# A nanobody against a surface of charges and prolines

How does one small protein satisfy acids, bases and nonpolar groups all at once? That was the problem posed by our target, the protein with UniProt accession Q9YBD5. Its site mixed carboxylates and arginines, which are costly to take out of water without a partner, with prolines and leucines, which call for a close fit.

Here is the target sequence: MEGEGLLVRKIRSGVVIDHIPPGRAFTMLKALGLLPPRGYRWRIAVVINAESSKLGRKDILKIEGYKPRQRDLEVLGIIAPGATFNVIEDYKVVEKVKLKLPEESQGVLRCPNPTCITRKEREKAVSKMVLVSQDPPAYRCVYCGTTVMGDEIHDLISP

And here is the starting binder, a nanobody: EVQLVESGGGVVQPGGSLRLSCAASGFTFSEYAMSWVRQAPGKGPEWVSSIYSSGGRTLYADSVKGRFTISRDNSKNTLYLQMNSLRPEDTALYYCAKDFYSWEHFDYSSQGTLVTVSS

A model of the two together, with the target as the first chain:
């Protein structure tokens, strides 16, 4: 249990993401489109390198008033599989989800190969990346076979 | 806000070498992949090379593979392109772009750096 001196105040409503591997909180904000200046309207608390009984160390992200969408869970699962996603209403957890690597990503992970058919405007093919390894995480483009692994996968998240 | 400043271009003979630099500011450089793109007179933009945010992996157009090397220094917010064995067809205005994708909607937010390869 995190100590009171290290916690940001409980939020009335929004999202709390706990058990984030250290160093990934800002990557999550980027992927959600919440970095400044766009994120300026949101009350956001970021705890970096907190103690964790589960991980040794973790990041924590609290976003007051945020209404998550299904694509957000996919995006966050790519960045921090195993993290705990909590939806908060009236200061209570009303939904808890363990984030996981999606088996496939359509439209969220965009193929980095500029010659891929999915990068050509006329072809109308939507990017599809399939999970080919859990540890280390790796995705492969179904159209051109480009494979990306580890933290480099985060570069493929389309804004 | 996003600011990319290219330098290192010049006039060189075929077979020569040049090293381009791109100084970046206004965004978290280490969180983004980066690309080099070039535009020859009278032609549209052509992707040249990209590098992942970590610097660990690189991509090259077939036309430059084996001759050009992309690299980055995240501590200096700087992207590089080492160009060897230059050919007249490499003559172009060279630009850097944020991520793998933004060069597709190139808007000339910078002046680029001119490379001229002439015999």
């Amino acid at each position: 249990m995190e100590g009171e001196g290290l916690l940001v105040r409980k939020i009335r409503s929004g999202v709390v993401i706990d058990h984030i591997p250290p160093g990934r909180a800002f990557t999550m904000l980027k992927a959600l489109g919440l970095l400044p200046p766009r994120g300026y309207r949101w009350r956001i608390a970021v705890v970096i390198n907190a103690e964790s009984s589960k991980l040794g160390r973790k990041d924590i992200l609290k976003i007051e008033g945020y209404k998550p969408r299904q694509r957000d869970l996919e995006v966050l699962g790519i960045i921090a599989p195993g993290a705990t996603f909590n939806v908060i209403e009236d200061y209570k957890v009303v939904e808890k989800v363990k984030l996981k690597l999606p088996e496939e990503s359509q439209g969220v992970l965009r193929c980095p190969n500029p010659t891929c058919i999915t990068r050509k405007e006329r072809e109308k093919a939507v990017s599809k990346m399939v999970l080919v390894s859990q540890d280390p995480p790796a995705y492969r483009c179904v159209y051109c076979g480009t494979t990306v692994m580890g933290d480099e996968i985060h570069d493929l998240i389309s804004p | 806000e996003v600011q990319l400043v290219e330098s290192g271009g010049g006039v060189v003979q075929p077979g020569g070498s040049l090293r381009l630099s791109c100084a970046a500011s206004g965004f978290t450089f280490s969180e983004y992949a980066m690309s080099w793109v070039r535009q020859a007179p009278g032609k549209g933009p052509e992707w040249v090379s990209s590098i992942y945010s970590s610097g660990g992996r690189t991509l090259y157009a077939d036309s430059v593979k084996g001759r050009f090397t992309i690299s980055r220094d995240n501590s200096k917010n700087t992207l590089y392109l080492q160009m060897n064995s230059l050919r007249p067809e490499d003559t172009a205005l060279y630009y850097c772009a944020k991520d793998f994708y933004s060069w597709e909607h190139f808007d000339y937010s910078s002046q680029g750096t001119l490379v001229t390869v002439s015999s």

I number each chain sequentially, without an antibody scheme. Every structure and outcome I describe came from a prediction model, so real binding may differ.

At the start, the binder's first loop, CDR1, met target T27 and K30. CDR2 faced the target's acidic E152 and D155, while CDR3 reached its basic R110 and R119. Each round added mutations to the best design so far.

## Around the three loops

Round one was W103Q, in CDR3. Set against the starting design, it was predicted to be far worse. The tryptophan had only grazed target P114 and R119, yet with glutamine the binder could not be placed reliably. Such light contacts don't explain the loss; perhaps the ring supported the loop's shape.

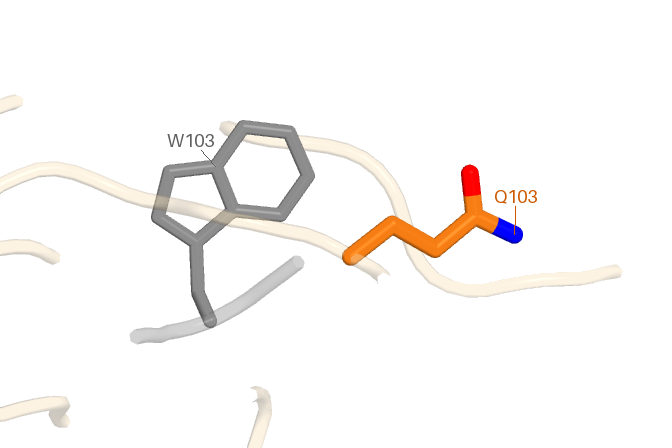
W103Q, with the old binder laid onto the new pose and no target residue near enough to draw; close-ups show old side chains in gray, new ones in orange and target residues in blue. Each close-up shows one of several predicted models, with close polar atoms joined by dashes; the text follows the consensus of the predictions, so the two can differ.

Round two combined T28I and E31D in CDR1 with H105K in CDR3. Predicted binding deteriorated sharply versus the start, and no dependable pose emerged. Of the three original residues, only E31 had held the target, through a hydrogen bond to T27 and a backbone hydrogen bond to K30. Aspartate keeps the charge but is one carbon shorter, so it may have lacked the reach.

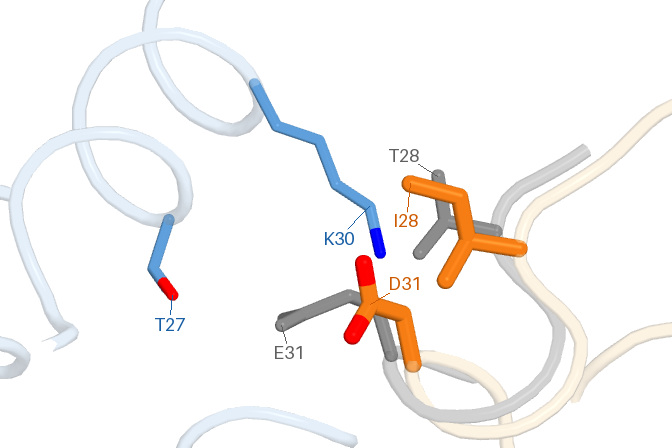
E31D and T28I, with target T27 and K30.

In round three, the binder with S54Y, L59W and H105A was predicted to underperform the start by a wide margin. S54, in CDR2, had brushed target E152, nearby L59 had rested on target P112, and H105 had no regular partner. Afterward the pose was uncertain. Two new aromatic rings could have crowded the interface, but this round could not separate the mutations.

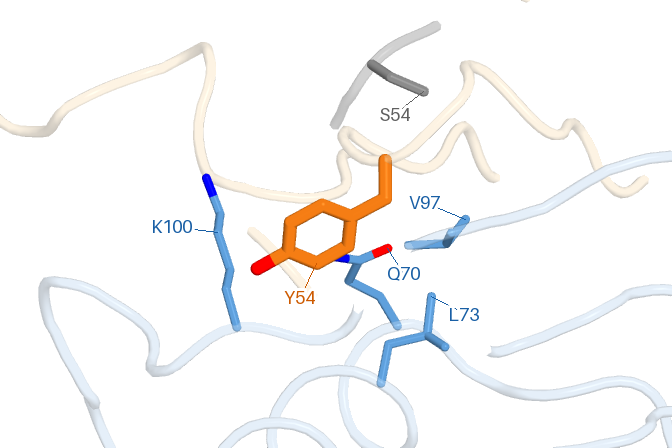
S54Y, with the old binder laid onto the new pose, and target Q70, L73, V97 and K100.

Round four brought T28I, S102A and H105K. Compared with the start, the prediction was about equivalent, so none was kept. Isoleucine reached target L35, where threonine had made no lasting contact, and binder Y101 picked up target L156. Positions 102 and 105 stayed unengaged. Since T28I and H105K were tolerated here, E31D became the likeliest cause of round two's loss.

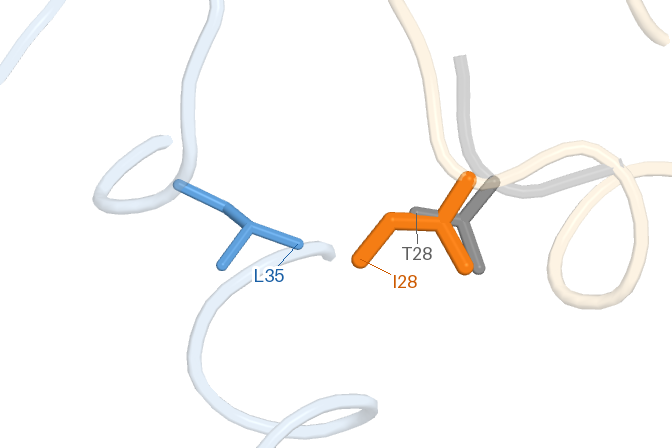
T28I, with target L35.

Round five tested L59W alone, and computed binding fell steeply from the start. Leucine's contact with target P112 gave way to an unresolved pose. I would infer that an indole was too bulky beside that proline, which could also account for round three.

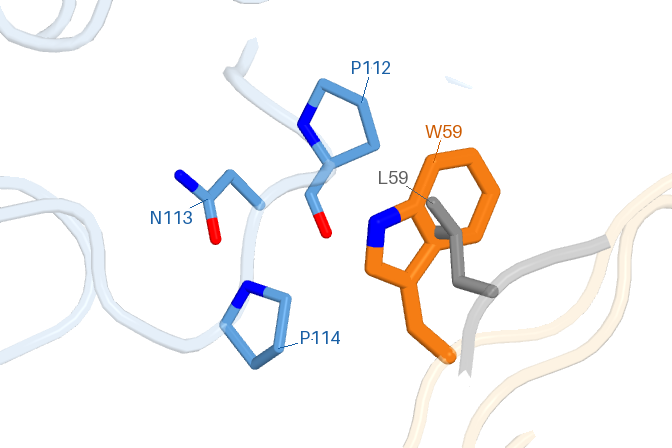
L59W, with target P112, N113 and P114.

## The flanks of CDR1 and CDR3

In round six, the binder with T28W, F106H and Y108R was predicted to outbind the start, and it became the best design so far. Where threonine had been idle, W28 lay against target F26, L35 and P36, a nonpolar patch suited to a broad ring. Binder E31 also settled against target T27. In CDR3, H106 gained a glancing contact with target E121, while position 108 remained free. The tryptophan offers the most plausible explanation, though it was never tested alone.

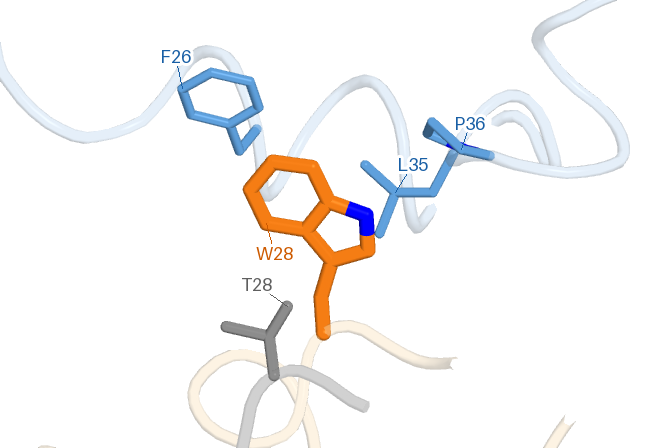
T28W, with target F26, L35 and P36.

Round seven paired S102N with H105K. Against the best design so far, it came out slightly worse in the model. N102 newly skimmed target R119, and position 105 still had no partner. Binder D99 gained a salt bridge to target R110, and binder Y101 and W103 engaged target R119 further. But packing was lost between binder E31, Y52 and F100 and target T27, V148 and P112, respectively. Apparently the gains did not repay the losses.

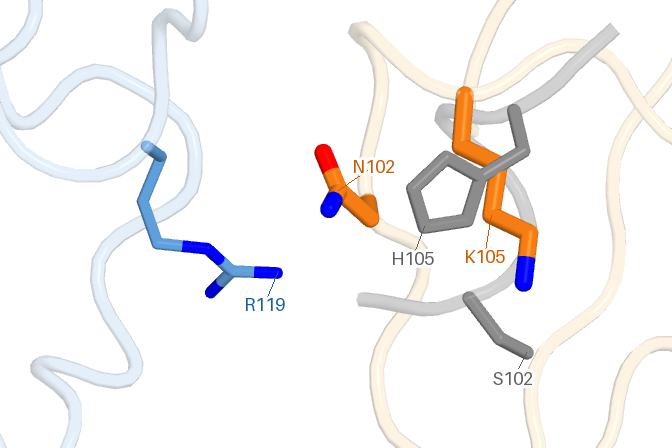
S102N and H105K, with target R119 and the old binder laid onto the new pose.

With G26E and H105K, in round eight, predicted binding improved slightly over the best design so far, and both were carried forward. E26, in CDR1, just reached target P37, where glycine had made no steady contact. K105, like the histidine, held nothing. These contacts leave the small gain unexplained.

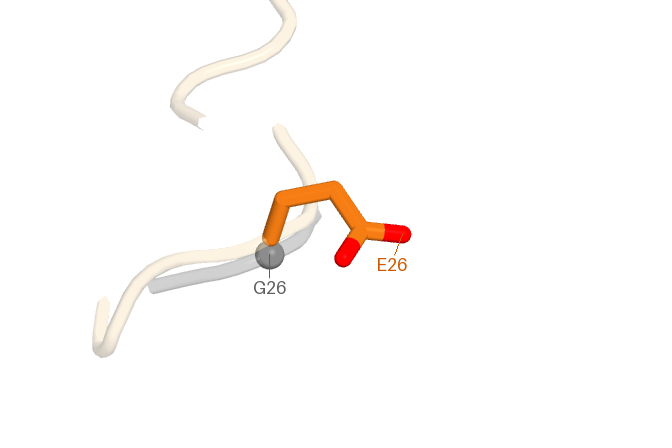
G26E, with no target residue close enough to draw.

## CDR2 and its neighbors

In round nine, the binder with W28F and Y52I was expected to fall far short of the best design so far. W28 had covered target F26 and L35, and Y52 had lain along target E152 and D155. The mutant had no trustworthy pose. A smaller ring at 28 or the loss of a flat aromatic face at 52 could each have spoiled the fit.

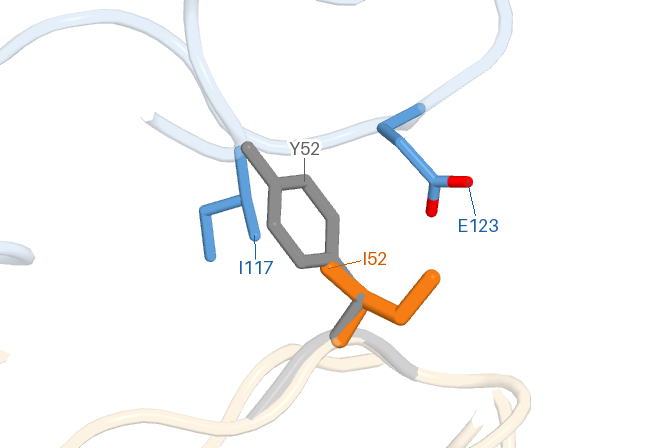
Y52I, with the old binder laid onto the new pose, and target I117 and E123.

Round ten was S54T. Relative to the best design so far, it was computed to be about equal, and it was left behind. Serine's faint contact with target E152 disappeared. Elsewhere, binder E26 formed a salt bridge with target R38, and binder E31 leaned on target F26 and K30. Notice that extra contacts need not bring a better prediction.

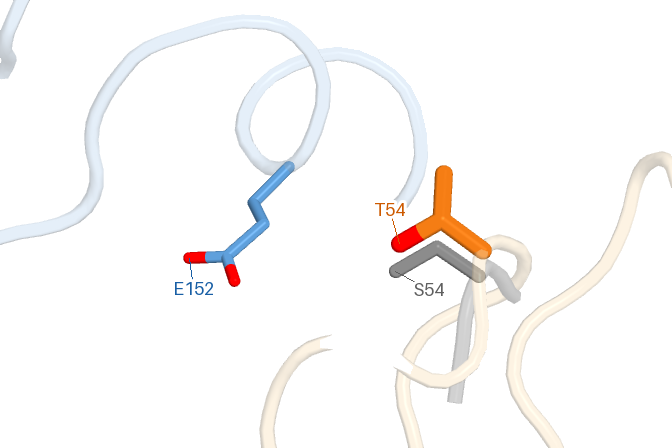
S54T, with target E152.

Round eleven introduced L59M and R108L. Modelled binding improved over the best design so far, and both stayed. Methionine sat on target P112 as leucine had, and binder R57 regained a hydrogen bond to the backbone of target T147. Position 108 had no steady contact either way. A flexible, unbranched chain may fit the proline better than leucine or a rigid tryptophan, but R108L could have contributed indirectly.

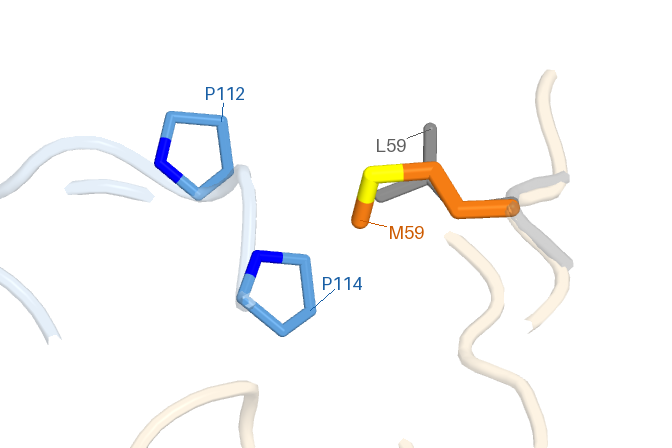
L59M, with target P112 and P114.

## The acidic helix and the arginine pair

In round twelve, the binder with E26G, G55S and L108R roughly matched the best design so far in predicted binding, and was not adopted. Unlike glycine, S55 in CDR2 touched target E152 and hydrogen-bonded to it. Positions 26 and 108 were unengaged before and after. The new bond may simply have replaced one with water, or the other mutations may have offset it.

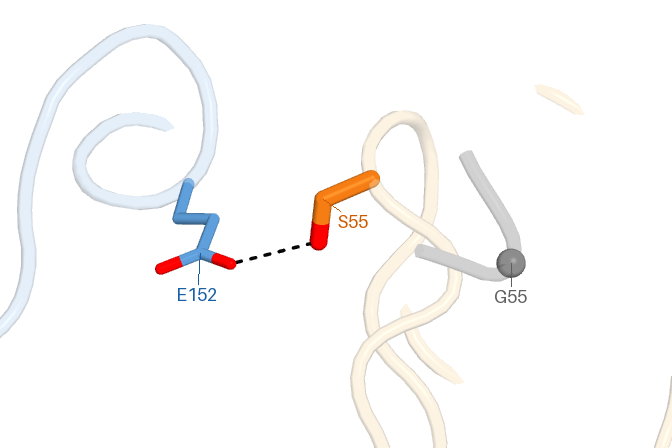
G55S, with target E152 and the old binder laid onto the new pose.

Round thirteen was Y101K, in CDR3. Next to the best design so far, it was predicted to be far worse. The tyrosine had hydrogen-bonded to the backbones of target R110 and L156, and nestled against both, along with target R119 and S158. Lysine kept only a slight touch on R119, and the binder shifted. Some contacts appeared, including a salt bridge from binder D99 to target R110, but others with target T27, D155 and T147 were lost. Lysine probably failed to fill the ring's space, while bringing a positive charge near two arginines.

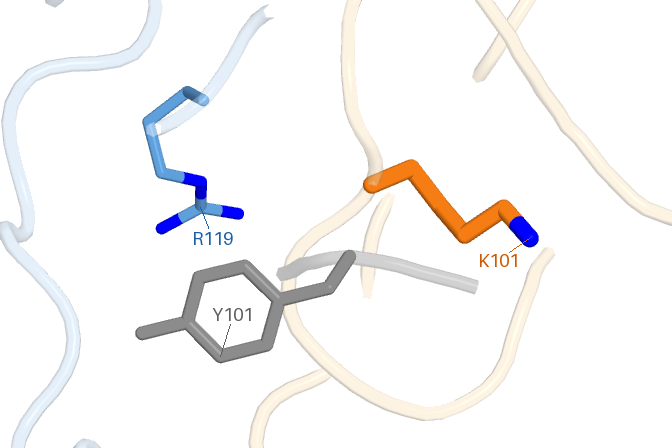
Y101K, with target R119 and the old binder laid onto the new pose.

With E26G, G55S and K105R, in round fourteen, predicted binding held steady versus the best design so far, which stayed in place. S55 again bonded to target E152, R105 newly grazed target P159, and position 26 remained free. Meanwhile, binder W28 and R57 lost their packing against target P36 and E152, respectively, perhaps cancelling any benefit.

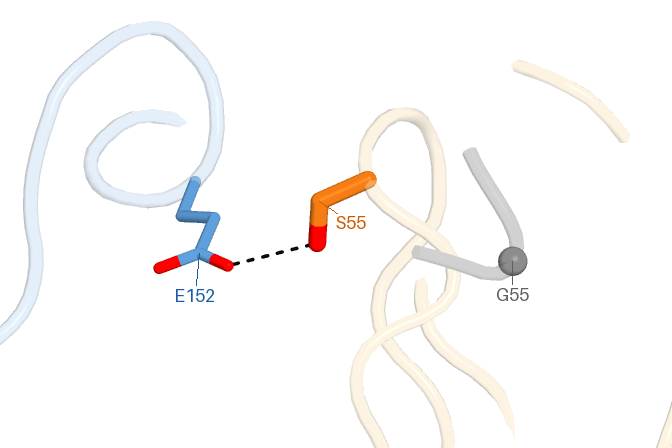
G55S and target E152, with the old binder overlaid on the new pose.

## What this target wants

The overall best design came from round eleven. It carried G26E, T28W, L59M, H105K, F106H and Y108L, had a confidently modelled interface, and was predicted to bind far better than the start.

Here is its sequence: EVQLVESGGGVVQPGGSLRLSCAASEFWFSEYAMSWVRQAPGKGPEWVSSIYSSGGRTMYADSVKGRFTISRDNSKNTLYLQMNSLRPEDTALYYCAKDFYSWEKHDLSSQGTLVTVSS

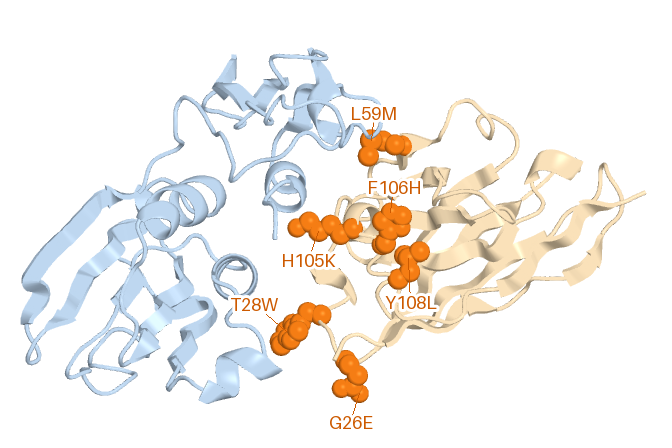
The final complex, with the target in pale blue, the binder in pale orange and side chains that differ from the start as orange spheres.

So what did the predictions favor? They favored aromatic residues across the binder's loops: W28 on the target's nonpolar patch, Y52 along its acidic helix, F100 on its P112, and Y101 beside its arginines. At binder position 59, they favored a moderately sized nonpolar chain, with methionine in the best design.

The best design also retained its polar partners: binder E31 for target T27, S53 for target D155, R57 for target E152 and T147, and E104 for both target arginines.

The predictions argued against tryptophan at binder position 59, lysine at 101 and glutamine at 103, and less directly against shortening E31. Extra polar contacts at the rim brought no clear reward. And remember W103: it hardly met the target, yet the predictions strongly favored keeping it.